Client: The target is a tyrosine specific protein phosphatases domain-containing protein from Nocardioides: MPLCADPWNEVVPGLFQGGHDVLSQSGSACVVGDEFDLVVSLATRPGYGPSEGVEHVVLRLADAAIDPATGARVDEVAGRVADAVGDGRRVLVRCSGGLNRSGLVVASALVRLGSTPDAAIGAVRAARGPWALTNPGFVAHLRA

The starting nanobody, numbered sequentially along its chain, is: EVQLVESGGGLVQAGGSLRLSCVASGITNSNTVRAWYRQPPGNERDWVATIIGDFTLYADSVKGRFTVSRDNAKNTLYLQMNSLEPEDTATYYCWDYKYDIWGQGTLVTVSS

Here is the predicted structure of the unmutated complex.
Amino acid sequence: MPLCADPWNEVVPGLFQGGHDVLSQSGSACVVGDEFDLVVSLATRPGYGPSEGVEHVVLRLADAAIDPATGARVDEVAGRVADAVGDGRRVLVRCSGGLNRSGLVVASALVRLGSTPDAAIGAVRAARGPWALTNPGFVAHLRA
Amino acid sequence: EVQLVESGGGLVQAGGSLRLSCVASGITNSNTVRAWYRQPPGNERDWVATIIGDFTLYADSVKGRFTVSRDNAKNTLYLQMNSLEPEDTATYYCWDYKYDIWGQGTLVTVSS
């Protein structure tokens, strides 16, 4: 699975998707300070922020098959992301690679904002590239 | 009181154009998430488009034919519908994400 060129990308206004690893630079480019009003981390890395005072939601996910309880937790966090975007806040959703887990939560938030699953998947892939949302269990969750 | 009121529906020939309006009251204009939905006769409500800031996501079935725009001075959201097809026949609804409110709907009928 190739690394992304950018630490994060704006998928729709105010909603960013990112990771901890990037193709062209050391991981320090992915360190988050106060650039965002809300950061959602689906994997954590010590020293990668965000700064104290920034709202930080952690939901550790495996890039693997998704069970109903995990799916419900994803949907709950996606609702918080959608609400924050609807309030005009800047939101980062990140995992390690910035492709599958973060893509699942970002796409779930877009569906909550009214999009179809396929339009949401397309938006994620347009921003993070064709390797985003290749986990078939995540795609199936979005389509359910 | 927060309200959305759609207007601009009517009867139009296939290939024609129509512009729908959604006037909001009691809601601030900027940076809101709004959407257009439609309900074809005897069917469930389908998503058409969502506007987030200055960016719009479109359903595949309407891309290239429909355009959403916003006039903040008039607190109005528009749906410009071009190249209309009989399958576009539906009651069109405006929706505000923050307040989870719908307008009354406006009927669009596209004759073949």
């Amino acid at each position: 699975m190739p690394l992304c060129a950018d630490p994060w990308n704006e998928v729709v206004p105010g909603l960013f998707q990112g990771g901890h690893d990037v193709l062209s630079q050391s991981g320090s480019a992915c360190v988050v300070g106060d650039e965002f009003d809300l950061v959602v981390s689906l994997a954590t890395r010590p020293g990668y922020g965000p700064s104290e005072g920034v709202e930080h939601v952690v939901l550790r996910l495996a890039d693997a098959a998704i069970d109903p309880a995990t799916g419900a937790r994803v949907d709950e966090v996606a609702g918080r992301v959608a609400d924050a975007v609807g309030d005009g806040r800047r939101v980062l959703v990140r995992c390690s690679g910035g492709l599958n887990r973060s893509g699942l939560v970002v796409a779930s938030a877009l569906v909550r904002l009214g999009s179809t699953p396929d339009a949401a998947i397309g938006a994620v892939r347009a921003a993070r590239g064709p390797w985003a949302l290749t986990n078939p269990g995540f795609v199936a969750h979005l389509r359910a | 009181e927060v309200q959305l009121v759609e207007s601009g529906g009517g009867l139009v020939q296939a290939g024609g154009s129509l512009r729908l309006s959604c006037v909001a009251s009691g809601i601030t204009n900027s940076n809101t998430v709004r959407a257009w939905y439609r309900q074809p006769p005897g069917n469930e409500r389908d998503w058409v488009a969502t506007i987030i800031g200055d960016f719009t996501l479109y359903a595949d079935s309407v891309k290239g034919r429909f355009t959403v725009s916003r006039d903040n001075a008039k607190n109005t959201l528009y749906l410009q519908m071009n190249s209309l097809e009989p399958e576009d026949t539906a009651t069109y609804y405006c929706w505000d994400y923050k307040y989870d409110i719908w307008g009354q709907g406006t009927l669009v009928t596209v004759s073949s």

Consultant: All structures and binding outcomes discussed here are computed, not measured.

Client: Does N31Y+V33Y+Y97Q compromise predicted binding relative to the starting nanobody?

Consultant: Yes, severely. Originally, binder Y97 rests against target A82, D83, R112 and L113 and hydrogen-bonds to D83. Binder V33 also meets target L113, while N31 grazes target G86. The variant has no reliable placement, perhaps because it removes one well-seated ring and crowds another in beside that leucine.

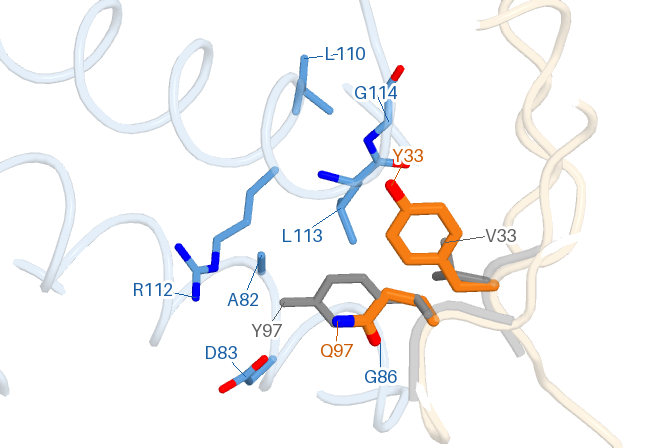
Y97Q and V33Y overlaid on the earlier pose near target D83 and L113, with old side chains gray, new ones orange and target residues blue. In every panel, a dashed line is a polar contact in that particular model; only those that persist from model to model count as bonds in the text.

Client: Does T50K+Y97L show enhanced predicted affinity over the start?

Consultant: No, greatly diminished, with no convincing bound arrangement. Binder T50 originally hydrogen-bonds to the backbone of target L113. Lysine may be too long for that spot, and leucine at binder position 97 has no hydroxyl to offer target D83.

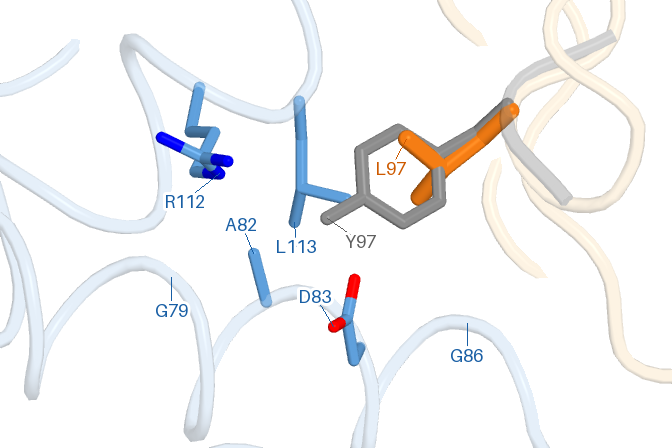
Y97L overlaid on the earlier pose, beside target A82, D83 and L113.

Client: Would T50L+F55L+Y97H be expected to make binding worse or better?

Consultant: Much worse, and the binder's position becomes uncertain. Besides altering both hydrogen-bonding residues, this design shrinks binder F55, which covers target V12 and P13. That nonpolar patch plausibly suits a broad ring.

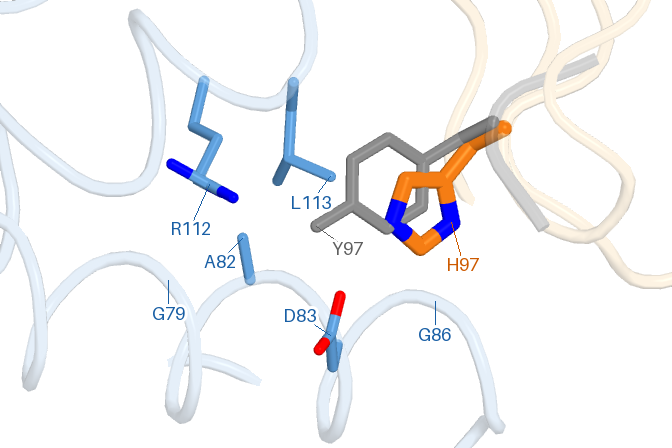
Y97H superimposed on the earlier pose, near target D83 and R112.

Client: Does V33G+T50I compromise modelled binding?

Consultant: Yes, badly, even with binder Y97 intact, and no dependable complex emerges. Both original residues engage target L113. Glycine leaves no side chain to lean on it, and isoleucine's side chain cannot hydrogen-bond to its backbone, so either could be responsible.

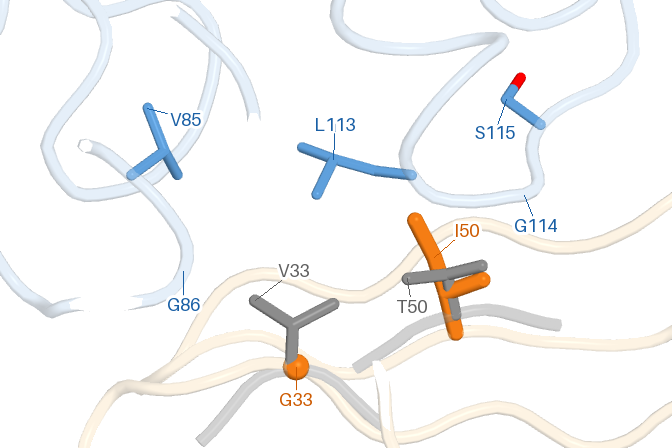
T50I and V33G laid onto the earlier pose, near target L113 and G114.

Client: Is affinity predicted to rise with N31H+V33F+Y58F?

Consultant: No, it falls sharply, leaving no clear docking position. Binder N31 and Y58 only brush target G86 and A119, respectively. Suspicion therefore falls on the bulky ring replacing V33 against target L113, though that change isn't isolated.

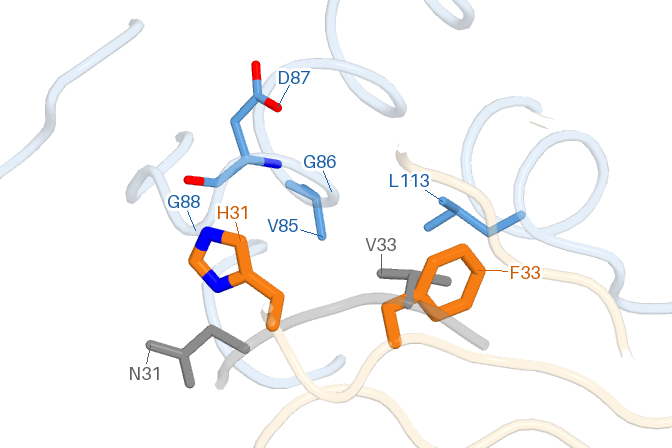
V33F and N31H overlaid on the earlier pose, near target G86 and L113.

Client: Would T50V+F55A+Y97S make a worse binder or a better one?

Consultant: Far worse, by prediction, with no trustworthy placement. Valine keeps threonine's shape but lacks its hydroxyl. Alanine and serine remove the rings lying on target V12 and P13 and around target D83, probably sacrificing much of the buried surface.

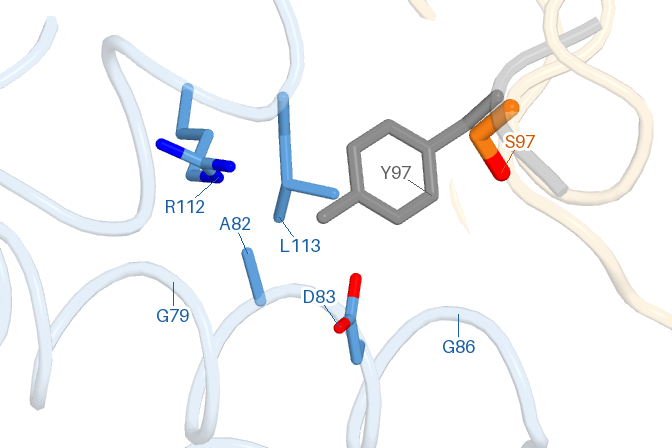
Y97S laid onto the earlier pose, beside target A82, D83 and R112.

Client: Does V33K+I52M+Y97N weaken computed binding?

Consultant: Yes, greatly, and the new contacts cannot be assigned. Lysine brings a charge toward hydrophobic target L113, flexible methionine replaces binder I52 against target V12 and P13, and asparagine lacks tyrosine's reach. Each could contribute.

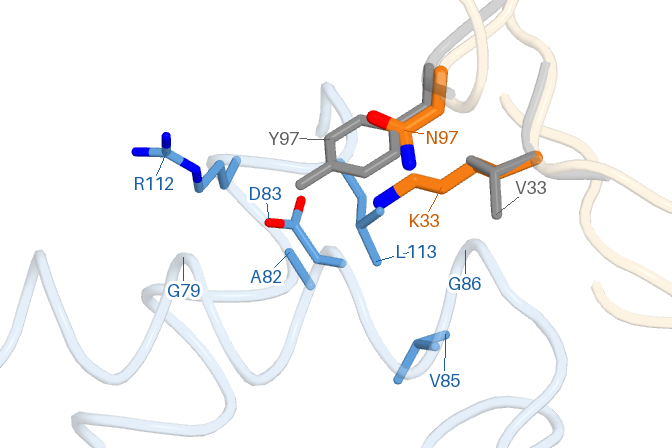
Y97N and V33K superimposed on the earlier pose, near target D83 and L113.

Client: Does I52L+Y97W enhance predicted affinity?

Consultant: No, it is much diminished, with no well-defined complex. Both changes look conservative, but leucine branches differently against target V12 and P13, and tryptophan offers target D83 a larger ring without a hydroxyl. Exact shape may matter. The starting design remains the current lead.

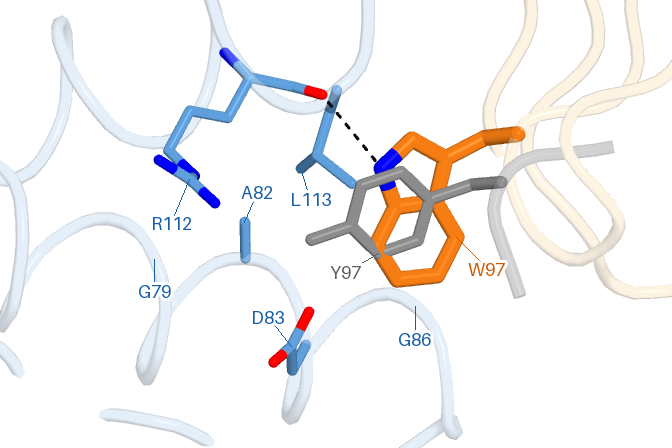
Y97W beside target A82, D83, R112 and L113.

Client: Would S30L+G53R make modelled binding worse or better?

Consultant: Much better, so this becomes the current lead. Binder G53 has no lasting contact, whereas R53 reaches target P13 and G88 and hydrogen-bonds to the backbones of target V85 and R89. Arginine's length and hydrogen-bond donors suit exposed backbone carbonyls. Binder position 30 makes no consistent contact either way, so R53 is the likelier contributor, although the changes come together.

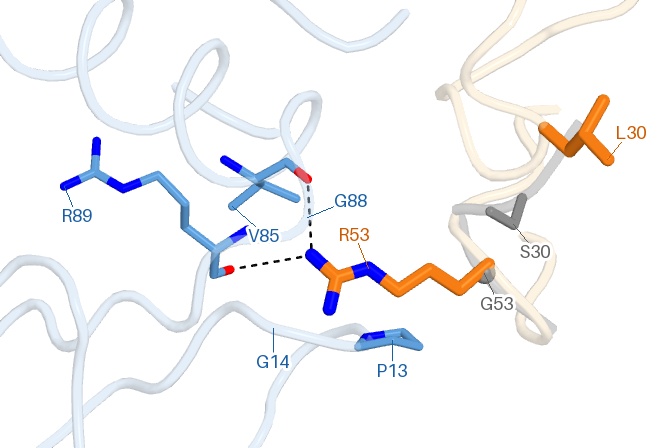
G53R and S30L, with target P13, V85, G88 and R89.

Client: Does T50I+Y97D compromise predicted binding relative to this new lead?

Consultant: Yes, heavily, and no credible placement remains. Binder Y97 hydrogen-bonds to target D83, which an aspartate would tend to repel. Isoleucine also removes the hydroxyl near the backbone of target L113.

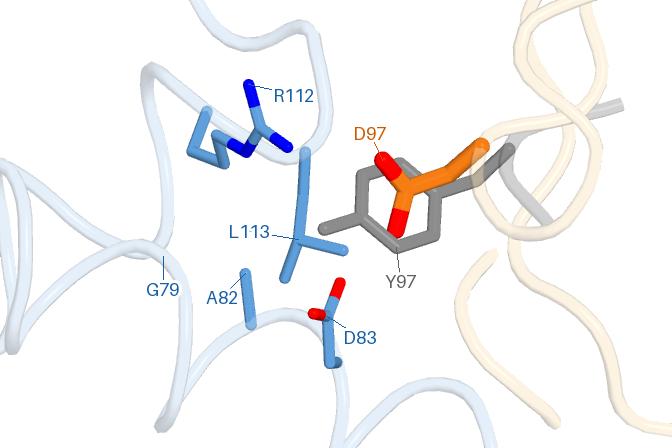
Y97D near target D83, R112 and L113.

Client: Does I52M+W95L show higher computed affinity than the current lead?

Consultant: No, far lower, with the bound geometry unresolved. In the lead, binder W95 presses on target L113, and I52 on target V12 and P13. A smaller leucine and a more mobile methionine may loosen both hydrophobic contacts.

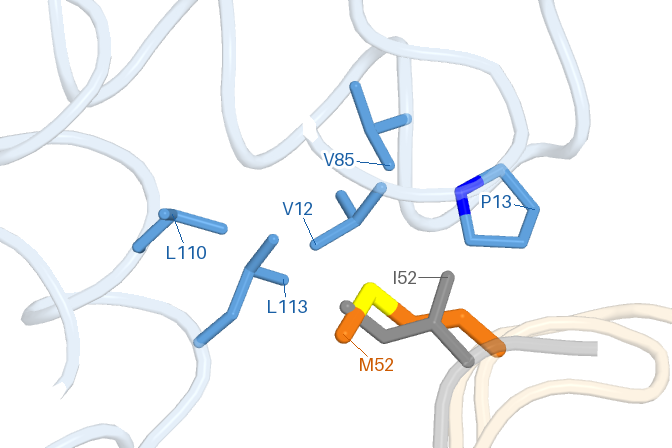
I52M near target V12, P13 and L113.

Client: Would N31P+T32I+Y99R be expected to hurt or help binding?

Consultant: Help, and all three changes join the current lead. Binder T32 only skims target G86, while the larger I32 sits against G86 and D87. Binder positions 31 and 99 have no persistent contact before or after. Elsewhere, binder K98 gains a salt bridge with target D87, while binder Y37 loses its hydrogen bond to the target's G114 backbone and R53 loses those to V85 and R89. The gains apparently outweigh the losses, but no single change can be credited.

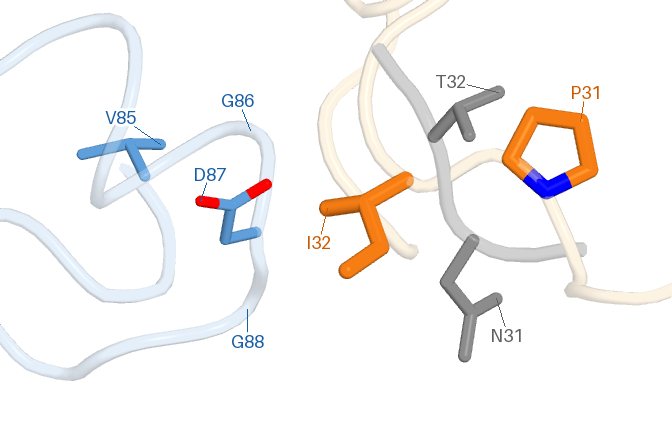
T32I and N31P beside target G86 and D87.

Client: Does I52V+Y97R compromise modelled binding against that lead?

Consultant: Yes, by a wide margin. Binder R97 keeps touching target A82 and L113, trades tyrosine's packing and hydrogen bond with D83 for a salt bridge, and bonds to the backbone of target R112. Binder position 52 shifts from target V12 and P13 to V85 and L113. Binder V33 gains target G86 and R53 swaps target P13 for D87, while binder W47 loses target T116 and A119. This suggests a displaced interface that the salt bridge cannot compensate for.

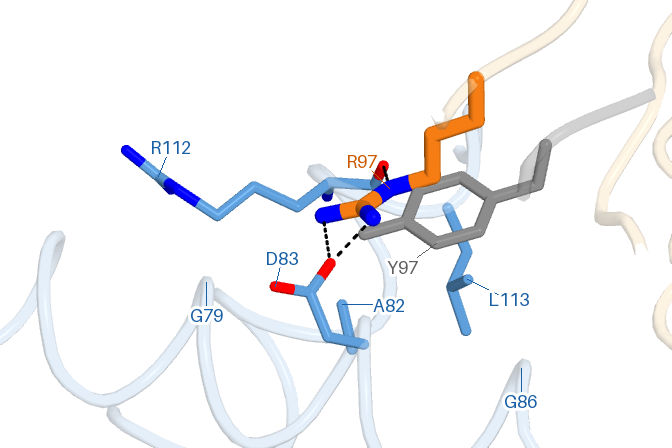
Y97R with target A82, D83, R112 and L113.

Client: Does F55H+Y97W improve on the current lead's predicted affinity?

Consultant: No, it drops steeply. Binder H55 still meets target V12 and P13, but is more polar than phenylalanine. Binder W97 retains tyrosine's packing partners and adds target G86 and a hydrogen bond to the R112 backbone, yet loses the hydrogen bond to target D83. That loss, or poorer hydrophobic cover from histidine, may outweigh the additions.

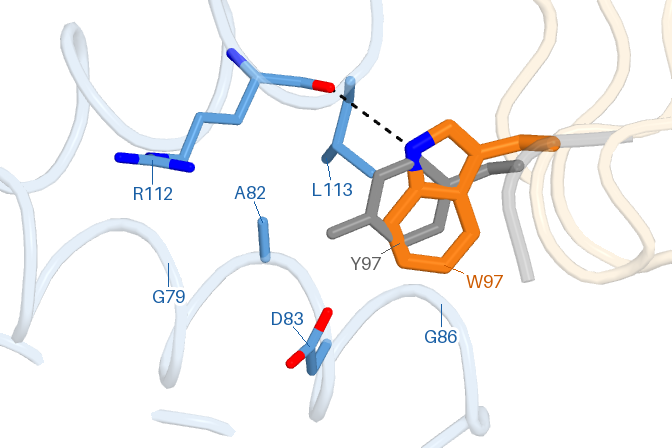
Y97W near target D83, G86 and R112.

Client: Would R53F+W95Y+Y97K make expected binding worse or better?

Consultant: Much worse, without a reliable bound structure. In the lead, binder R53 touches target P13, and W95 and Y97 both meet target L113. Shrinking one ring and replacing the other with a flexible lysine probably disrupts the cluster around that leucine.

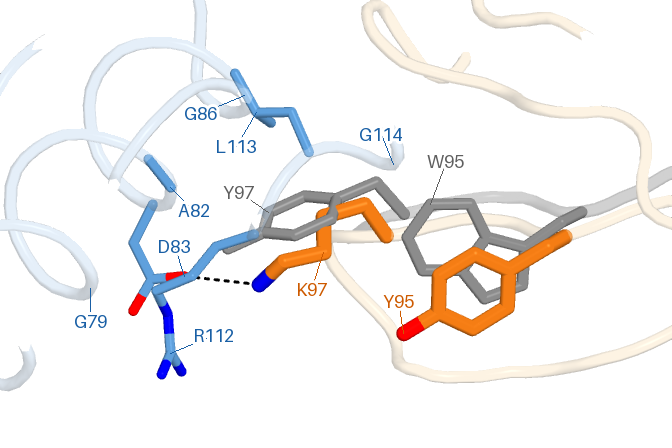
Y97K and W95Y near target D83, L113 and G114.

Client: Does R34M+D100N compromise predicted binding?

Consultant: No, it's an improvement, and it becomes the current lead. Both changes replace charged binder residues with neutral ones, but neither position consistently touches the target before or after. The contacts don't explain this gain.

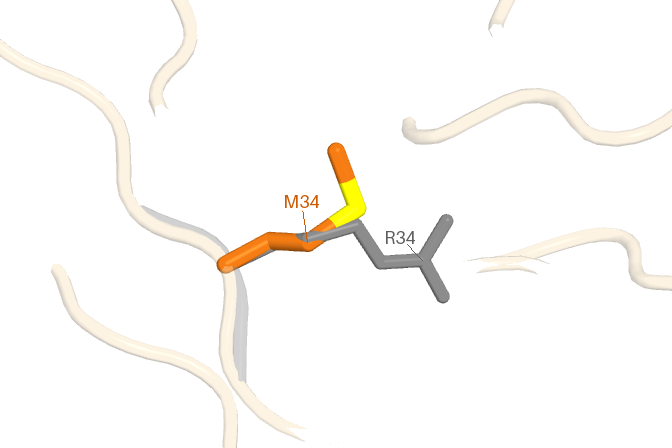
R34M, with no target residue close enough to be drawn.

Client: Which design comes out best overall?

Consultant: The one carrying S30L+N31P+T32I+R34M+G53R+Y99R+D100N, predicted to bind far better than the start, with a confidently modelled interface: EVQLVESGGGLVQAGGSLRLSCVASGITNLPIVMAWYRQPPGNERDWVATIIRDFTLYADSVKGRFTVSRDNAKNTLYLQMNSLEPEDTATYYCWDYKRNIWGQGTLVTVSS

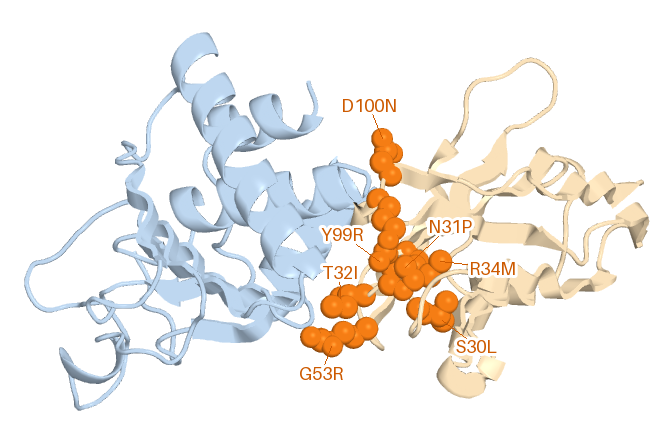
The final complex, with the target pale blue, the binder pale orange and side chains that differ from the start as orange spheres.

Client: What does this target want from a binder?

Consultant: The predictions favor surrounding target L113 with a compact hydrophobic V33, aromatic W95 and Y97, and a small, hydrogen-bonding T50. Tyrosine at 97 also supplies a hydrogen bond to target D83. Nonpolar binder I52 and F55 cover target V12 and P13, while the broad framework W47 lies across target G114, S115, T116 and A119. Around this core, they favor a long arginine at binder position 53 reaching target P13, isoleucine at 32 against target G86, and a positive K98 paired with target D87.

They argue against resizing or charging binder V33, removing the T50 hydroxyl, or replacing I52, F55, W95 or Y97, even conservatively. Those changes always come in combinations, so individual blame is uncertain. Still, every predicted improvement leaves that core alone and alters positions that previously had little or no target contact.